# Varying a minibinder against the repressor YvoA

The target is the HTH-type transcriptional repressor YvoA from Oscillospiraceae.

Target sequence: MHWSFSPDIPIYIQIIEQLEQMIVSGMLSPGDRLLSVREFAAEAGVNPNTMQKALTELEKKGVVSSQRTLGRFVTDDPMKLSELREEMAQKEITSFLGAMKRLGYTRSEVVALLNENKDAALRQTEKGADL

Starting binder sequence: SAEEAADRELVDLFARRMVDADAPPGASPAEKEAIFERWKPNMRLDYRAYRRETGDPEAAGRELLRQNDLPDATIDEVIAEFRRRQQ

Structure prediction before any mutation:
Amino acid sequence: MHWSFSPDIPIYIQIIEQLEQMIVSGMLSPGDRLLSVREFAAEAGVNPNTMQKALTELEKKGVVSSQRTLGRFVTDDPMKLSELREEMAQKEITSFLGAMKRLGYTRSEVVALLNENKDAALRQTEKGADL
Amino acid sequence: SAEEAADRELVDLFARRMVDADAPPGASPAEKEAIFERWKPNMRLDYRAYRRETGDPEAAGRELLRQNDLPDATIDEVIAEFRRRQQ
């Protein structure tokens, strides 16, 4: 697992985001057993308290579950996984709209640009309308 | 600059305190130094995020230490030591 951190936001938030991306992308599968806090911390080059804080936040969101004596696991609840995917999509939309606003675009102009880019490479509907 | 050196000193005090709290029982001085060197770069990055947010080195230090679940009394001790070294 490769970790890369920037000084822009606290590292525990970056850990959350990278783990969420791995889960949504399928690099970490539903029901997968996660490394221990100390194993993750050693891999990432952070102290265990930083890693513990990130994993605790993921547990609060229901993205990760803790089972006594067995460790932590990626949720296998399809509703939680769908909620995470939608949340991450909303963050991307918000960031994109913020950038477009700084360039001086109105909402209707952004919609028009998106319609003009209808051939952009997005996932085709091979699995139906998951949205 | 003197401000950058002070920031590094503050973070190094944090990292030393965290190593003392988290090192395995009976860890040698060399083992503690290896842990410190491993954590130091990322703790410095983390501090920079809080420093940008707060605009104040001691406030940034307090946020970093609270993130790491240090008790308030311990945070006060580390900040007090940092202040002594700046004088």
């Amino acid at each position: 697992m490769h970790w890369s951190f920037s000084p822009d936001i606290p590292i525990y938030i970056q850990i959350i985001e990278q783990l969420e991306q791995m889960i949504v992308s399928g690099m970490l599968s539903p029901g997968d057993r996660l490394l221990s806090v100390r194993e993750f911390a050693a891999e990432a080059g952070v102290n265990p308290n930083t890693m513990q804080k990130a994993l605790t936040e993921l547990e609060k969101k229901g993205v990760v579950s803790s089972q006594r004596t067995l460790g932590r696991f990626v949720t296998d609840d399809p509703m939680k996984l769908s909620e995470l995917r939608e949340e991450m999509a909303q963050k991307e939309i918000t960031s994109f709209l913020g950038a477009m606003k700084r360039l001086g675009y109105t909402r209707s102009e952004v919609v028009a640009l998106l319609n003009e880019n209808k051939d952009a490479a997005l996932r085709q509907t091979e699995k139906g309308a998951d949205l | 600059s003197a401000e950058e050196a002070a920031d590094r000193e503050l973070v190094d005090l944090f990292a030393r305190r965290m190593v003392d709290a988290d090192a395995p029982p009976g860890a040698s001085p060399a083992e503690k130094e290896a842990i410190f060197e491993r954590w130091k770069p990322n703790m410095r990055l983390d501090y920079r995020a809080y420093r940008r947010e707060t605009g104040d080195p001691e406030a940034a230090g307090r946020e970093l230490l609270r993130q790491n679940d240090l008790p308030d009394a311990t945070i006060d001790e580390v900040i007090a030591e940092f202040r002594r070294r700046q004088q």

All structures and binding outcomes here are computed predictions, not assay results.

## 1. Asp46→Leu

Asp46, in the binder's second helix, rests against target Ile11 and hydrogen-bonds to its backbone. With leucine here, the model finds binding less likely than for the starting design, which remains the baseline, the best design so far. No reliable pose emerges. Leucine cannot form that bond and probably leaves a polar backbone group unpartnered.

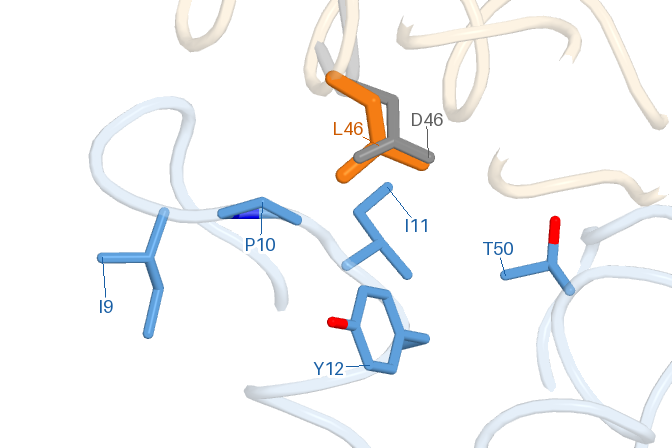
Asp46→Leu overlaid on the baseline pose near target Ile11, with the old side chain gray, the new one orange and target residues blue. Only one of the repeated predictions is pictured each time, with dashes for its possible hydrogen bonds; only those that persist from model to model count as bonds in the text.

## 2. Asp22→Pro

Binder Asp22, in the first helix, only grazes target Arg38 and Pro48. The proline variant is less likely to bind, by the model, and is dropped. Its placement is uncertain, perhaps because proline distorts the local backbone.

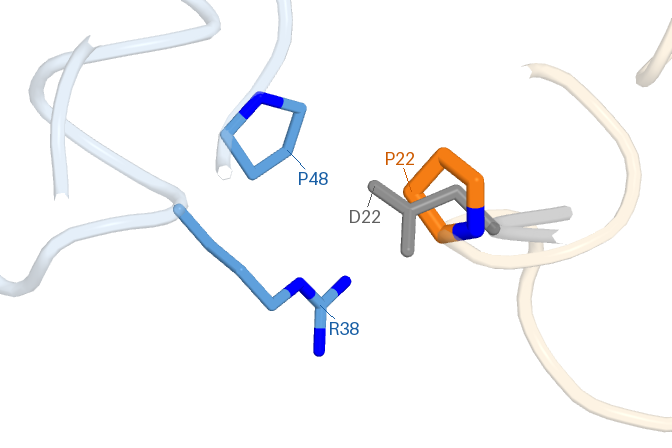
Asp22→Pro with target Arg38 and Pro48.

## 3. Leu45→Phe and Gln67→Asp

Binder Leu45, in the second helix, lies against target Phe5 and Pro7, while Gln67, in the third, meets target Tyr12 and Lys53. The model rates this variant far less likely to bind, so the baseline stands. No dependable pose forms. The ring may crowd the target, or the new charge may be poorly accommodated; the effects cannot be separated.

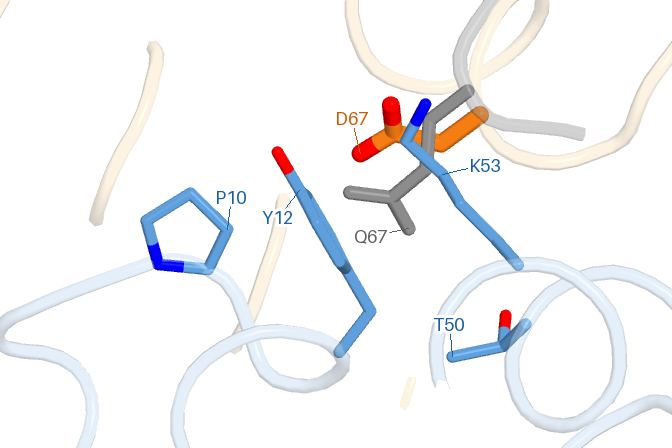
Gln67→Asp overlaid on the baseline pose near target Tyr12 and Lys53.

## 4. Asp69→Gly

Asp69 sits in a binder loop without lasting target contact. Glycine makes binding more likely, by the model, and is carried forward. It only brushes target Asn49, but binder Asp22 gains a hydrogen bond to target Asn47. Meanwhile, binder Gln67 leaves target Lys53, and binder Asn68 loses its bond to target Asn47 and its packing against Asn49. A more flexible loop may help, though these mixed shifts do not establish why.

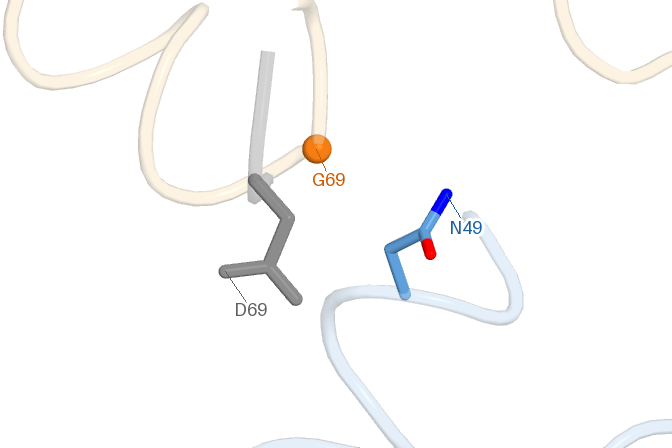
Asp69→Gly beside target Asn49.

## 5. Asp22→Glu

Binder Asp22 now hydrogen-bonds to target Asn47 and Asn49. With glutamate, the modelled chance of binding is about the same, and aspartate stays. The longer side chain merely skims those asparagines, while binder Arg52 gains a bond to the backbone of target Asp8. The bonds from position 22 seem dispensable, or their loss is offset.

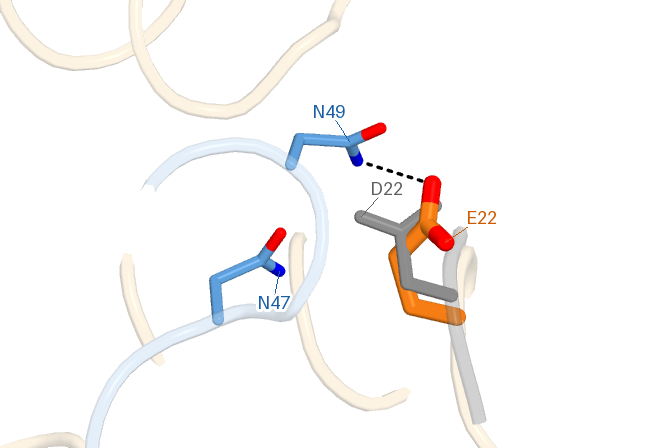
Asp22→Glu with target Asn47 and Asn49.

## 6. Arg48→Leu

Binder Arg48, in the second helix, leans on target Pro7. The leucine variant is more likely to bind, by the model, and becomes the baseline. It keeps the same contact. A compact, nonpolar side chain plausibly suits a proline ring better than a flexible, charged one.

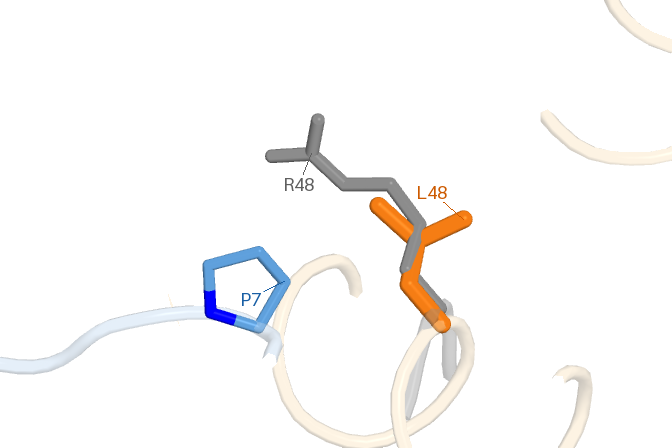
Arg48→Leu against target Pro7.

## 7. Met18→Lys

Met18, in the binder's first helix, lightly touches target Asn47. Lysine leaves the binder far less likely to bind in the model, and is discarded. It presses against that asparagine, while binder Asp22 loses its bonds to target Asn47 and Asn49, and binder Arg38 leaves target Gly45. A positive charge here may disturb the surrounding polar contacts.

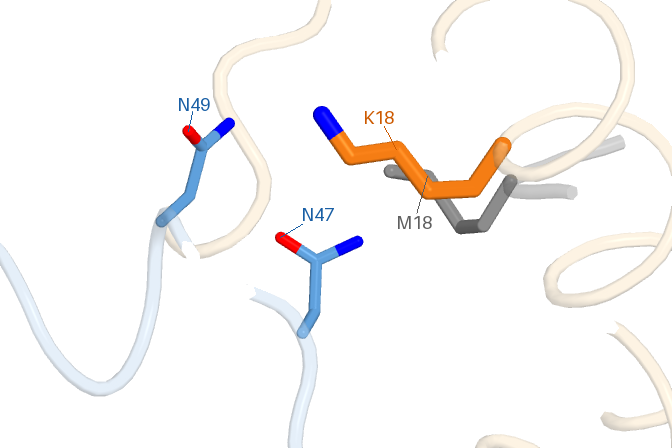
Met18→Lys near target Asn47 and Asn49.

## 8. Trp39→Gln and Leu45→Phe

Binder Trp39, in the second helix, covers target Val46, Asn47 and Pro48 and hydrogen-bonds to the Val46 backbone. Binder Leu45 spans target Phe5, Ser6 and Pro7. By the model, the variant is much less likely to bind, and neither change is kept. It has no convincing pose. Glutamine cannot match tryptophan's broad surface, but Phe45, also present in variant 3, could be responsible too.

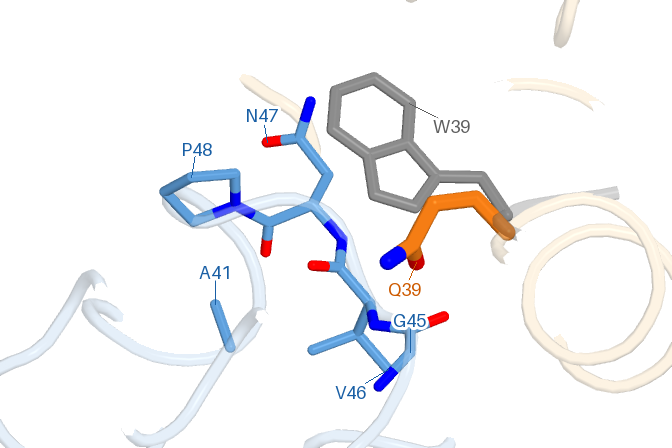
Trp39→Gln overlaid on the baseline pose near target Val46, Asn47 and Pro48.

## 9. Asn42→His and Leu45→Val

Binder Asn42, in the second helix, touches target Ile11 and Val46 and hydrogen-bonds to the backbone of Ala44 and Gly45. Binder Leu45 rests along target Phe5 to Pro7. Binding becomes far less likely in the model, leaving the baseline unchanged. The pose is unresolved. Histidine may not fit asparagine's bonding geometry, and valine has less reach than leucine and suits helices less well.

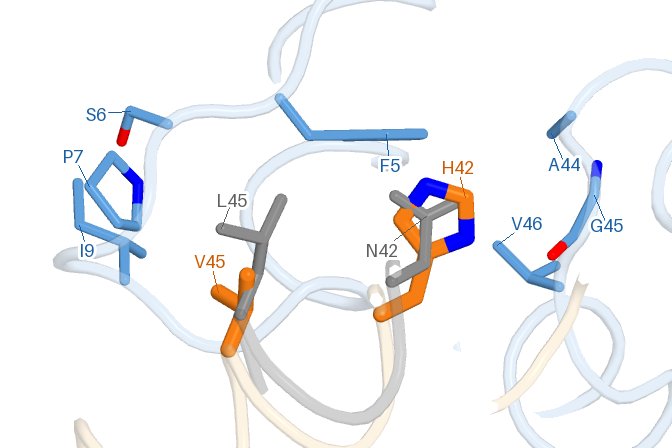
Asn42→His and Leu45→Val near target Phe5, Pro7, Ala44 and Gly45.

## 10. Asp22→Glu

In the baseline that now carries Leu48, binder Asp22 still bonds to target Asn47 and Asn49. The glutamate variant is about as likely to bind, by the model, and is not adopted. This time it retains the bond to target Asn49. Either acidic side chain appears acceptable.

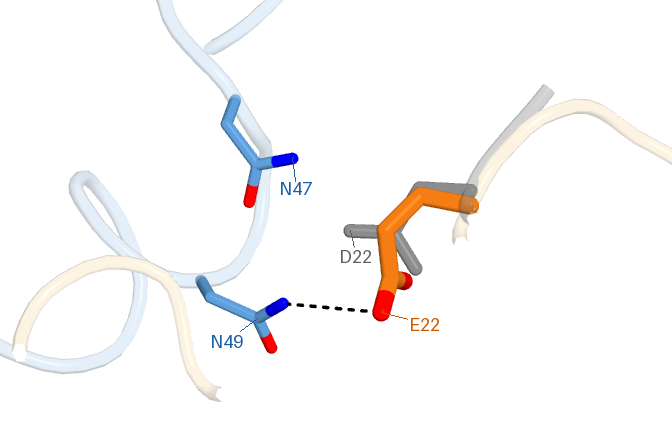
Asp22→Glu beside target Asn47 and Asn49.

## 11. Ala23→Leu, Gln67→Val and Phe82→Ala

Binder Gln67 rests on target Tyr12. Ala23, in a binder loop, and Phe82, in its fourth helix, make no sustained target contact. The model judges this variant more likely to bind, and all three changes are kept. Val67 meets target Lys53 instead, perhaps along its hydrocarbon stem, while Leu23 and Ala82 stay clear of the target. Binder Asp22 loses its bonds to target Asn47 and Asn49, again suggesting they are optional. No single change can be credited.

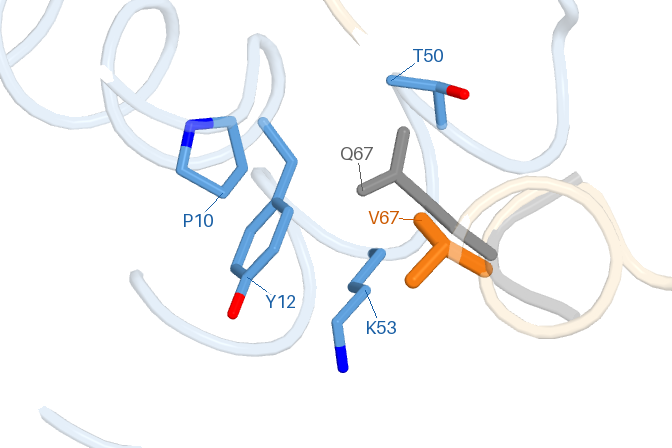
Gln67→Val near target Tyr12 and Lys53.

## 12. Asn42→Gly

Binder Asn42 now touches target Phe5 and Ile11 while still bonding to the backbone of Ala44 and Gly45. With glycine, the design is far less likely to bind, by the model, so asparagine stays. No trustworthy pose remains. Removing the side chain eliminates its bonding and packing and may loosen the helix, which points to Asn42 as an anchor.

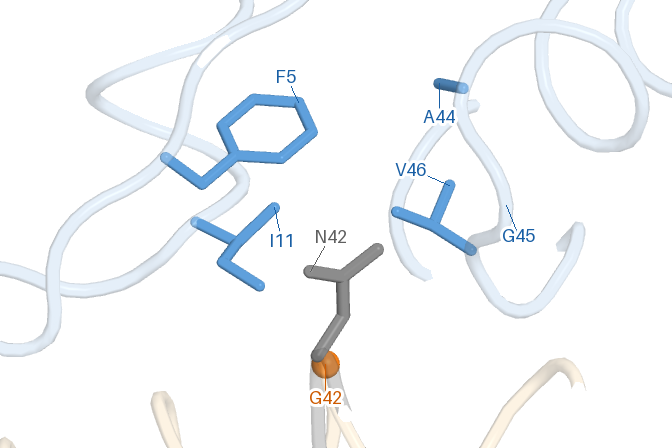
Asn42→Gly with target Phe5, Ile11, Ala44 and Gly45.

## 13. Met18→Thr and Pro25→Ala

Binder Met18 grazes target Asn47, and Pro25, in a binder loop, has no persistent target contact. Together the changes make binding more likely in the model, giving a new baseline. Thr18 still only grazes that asparagine, and Ala25 stays away from the target. Binder Arg38 gains a hydrogen bond to the backbone of target Glu43, while binder Asn68 loses its bond to target Thr50. The benefit may be indirect, and cannot be assigned to either change.

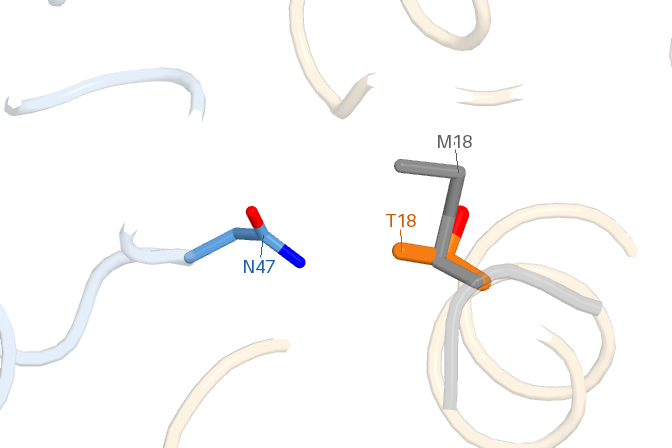
Met18→Thr beside target Asn47.

## 14. Thr18→Ala, Arg38→Ser and Leu45→Gly

Binder Thr18 brushes target Asn47. Binder Arg38, in the second helix, bonds to the backbone of target Ala42 and Glu43 and lies against Gly45, while binder Leu45 covers target Phe5 to Pro7. This variant is much less likely to bind, by the model, and is set aside.

Binder Ala18, Ser38 and Gly45 make only glancing contact, and binder Leu48 leaves target Pro7. Binder Asn42 and Asn68 gain contacts, but binder Arg66 approaches the similarly charged target Lys53. Lost bonding and packing along the second helix probably explain much of the decline.

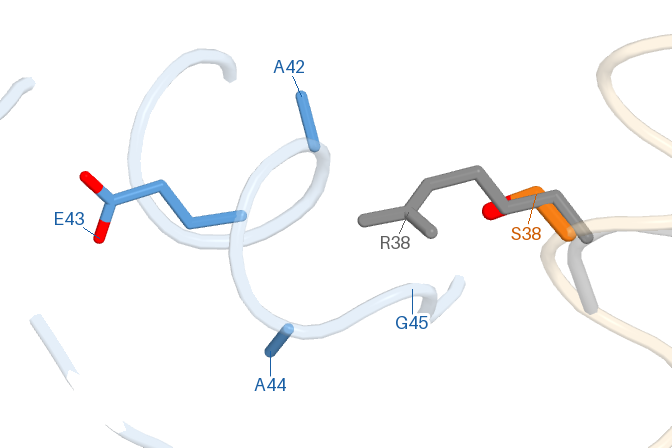
Arg38→Ser near target Ala42, Glu43 and Gly45.

## 15. Ala49→Leu

Binder Ala49, in the second helix, nestles against target Ile9 and Pro10, and its backbone hydrogen-bonds to that of target Pro7. The model makes the leucine variant less likely to bind, so alanine remains.

Leu49 additionally touches target Asp8, but the backbone bond disappears. Binder Leu45 shifts from target Ser6 toward Ile11, and binder Leu48 and Tyr50 lose target Pro7 and Pro10, respectively. Binder Asn68 regains target Thr50, while binder Arg66 nears target Lys53. The extra bulk seems to push the helix away from the target's loop.

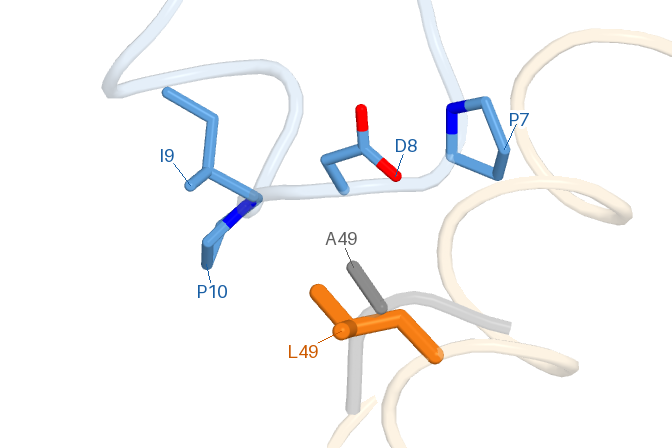
Ala49→Leu against target Pro7, Asp8, Ile9 and Pro10.

## 16. Leu45→Asn, Val67→Leu and Asn68→Phe

Binder Leu45 lies along target Phe5 to Pro7, and binder Val67 meets target Lys53. Binder Asn68, in the third helix, touches target Asn47 and bonds through its own backbone to target Asn49. The variant is far less likely to bind in the model, and is dropped. It lacks a credible pose. Polarity at position 45 or crowding at 67 and 68 could each contribute.

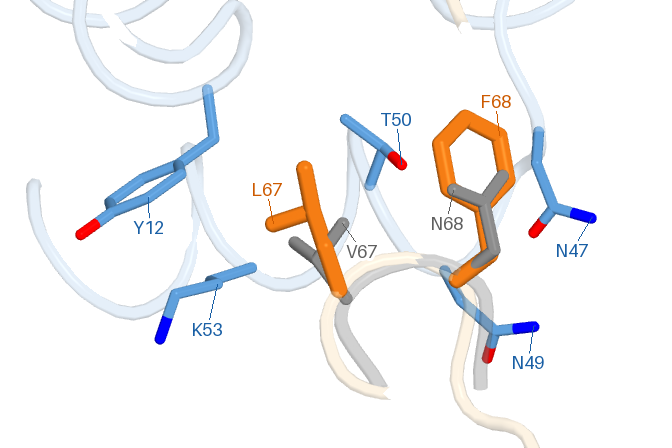
Val67→Leu and Asn68→Phe overlaid on the baseline pose near target Asn47, Asn49 and Lys53.

## 17. Asn42→Phe, Arg52→Gly and Asn68→Tyr

Binder Asn42 bonds to the backbone of target Ala44 and Gly45, and binder Asn68 sits by target Asn47 and Asn49. Binder Arg52, in the second helix, forms a salt bridge with target Asp8. By the model, these changes make binding much less likely, and none is retained. No pose is well supported. Glycine removes the salt bridge and rings replace compact polar groups, so several causes are plausible.

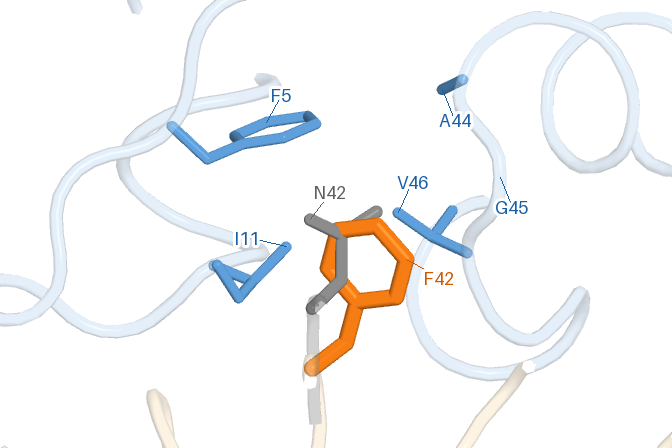
Asn42→Phe with target Phe5, Ile11, Ala44 and Gly45.

## 18. Ala49→Lys and Asn68→His

Binder Ala49 fits against target Pro7, Ile9 and Pro10, and binder Asn68 adjoins target Asn47 and Asn49. The model finds this variant far less likely to bind, and the baseline holds. Its position on the target is uncertain. Lysine may be too large, as leucine seemed to be, although histidine may share the blame.

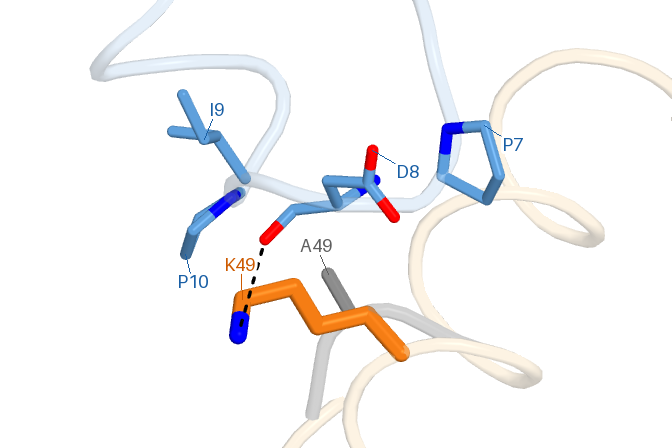
Ala49→Lys near target Pro7, Asp8, Ile9 and Pro10.

## The resulting design

The best design is variant 13, carrying Met18→Thr, Ala23→Leu, Pro25→Ala, Arg48→Leu, Gln67→Val, Asp69→Gly and Phe82→Ala. By the model, it is far more likely to bind than the starting design, and its interface is confidently predicted.

Final binder sequence: SAEEAADRELVDLFARRTVDADLPAGASPAEKEAIFERWKPNMRLDYLAYRRETGDPEAAGRELLRVNGLPDATIDEVIAEARRRQQ

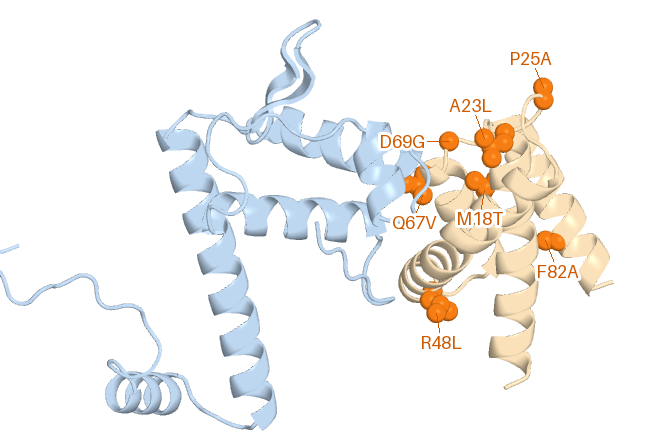
The final complex, with the target pale blue, the binder pale orange and side chains that differ from the start as orange spheres.

## What this target wants

The predictions favor a binder whose second helix carries the interface, pairing polar side chains with the target's backbone. Single changes support Asn42, bonding to target Ala44 and Gly45, and Asp46, bonding to target Ile11. They also favor nonpolar Leu48 against target Pro7 and small Ala49 against target Ile9 and Pro10.

The modelled interface also uses binder Arg38 to reach the backbone of target Ala42 and Glu43, Trp39 to cover target Val46 to Pro48, Leu45 to cover target Phe5 to Pro7, Tyr50 against target Pro10, and Arg52 opposite target Asp8. In the third helix, binder Val67 meets target Lys53 and compact Asn68 fits by target Asn47 and Asn49. These preferences are less certain, because none of those positions was changed alone.

At the binder's edge, the predictions favor glycine at 69 and accept either acidic residue at 22. They argue against lysine at 18, proline at 22, glycine at 42, leucine at 46 and bulk at 49 and, more tentatively, against replacing Leu45 or putting a ring at 68.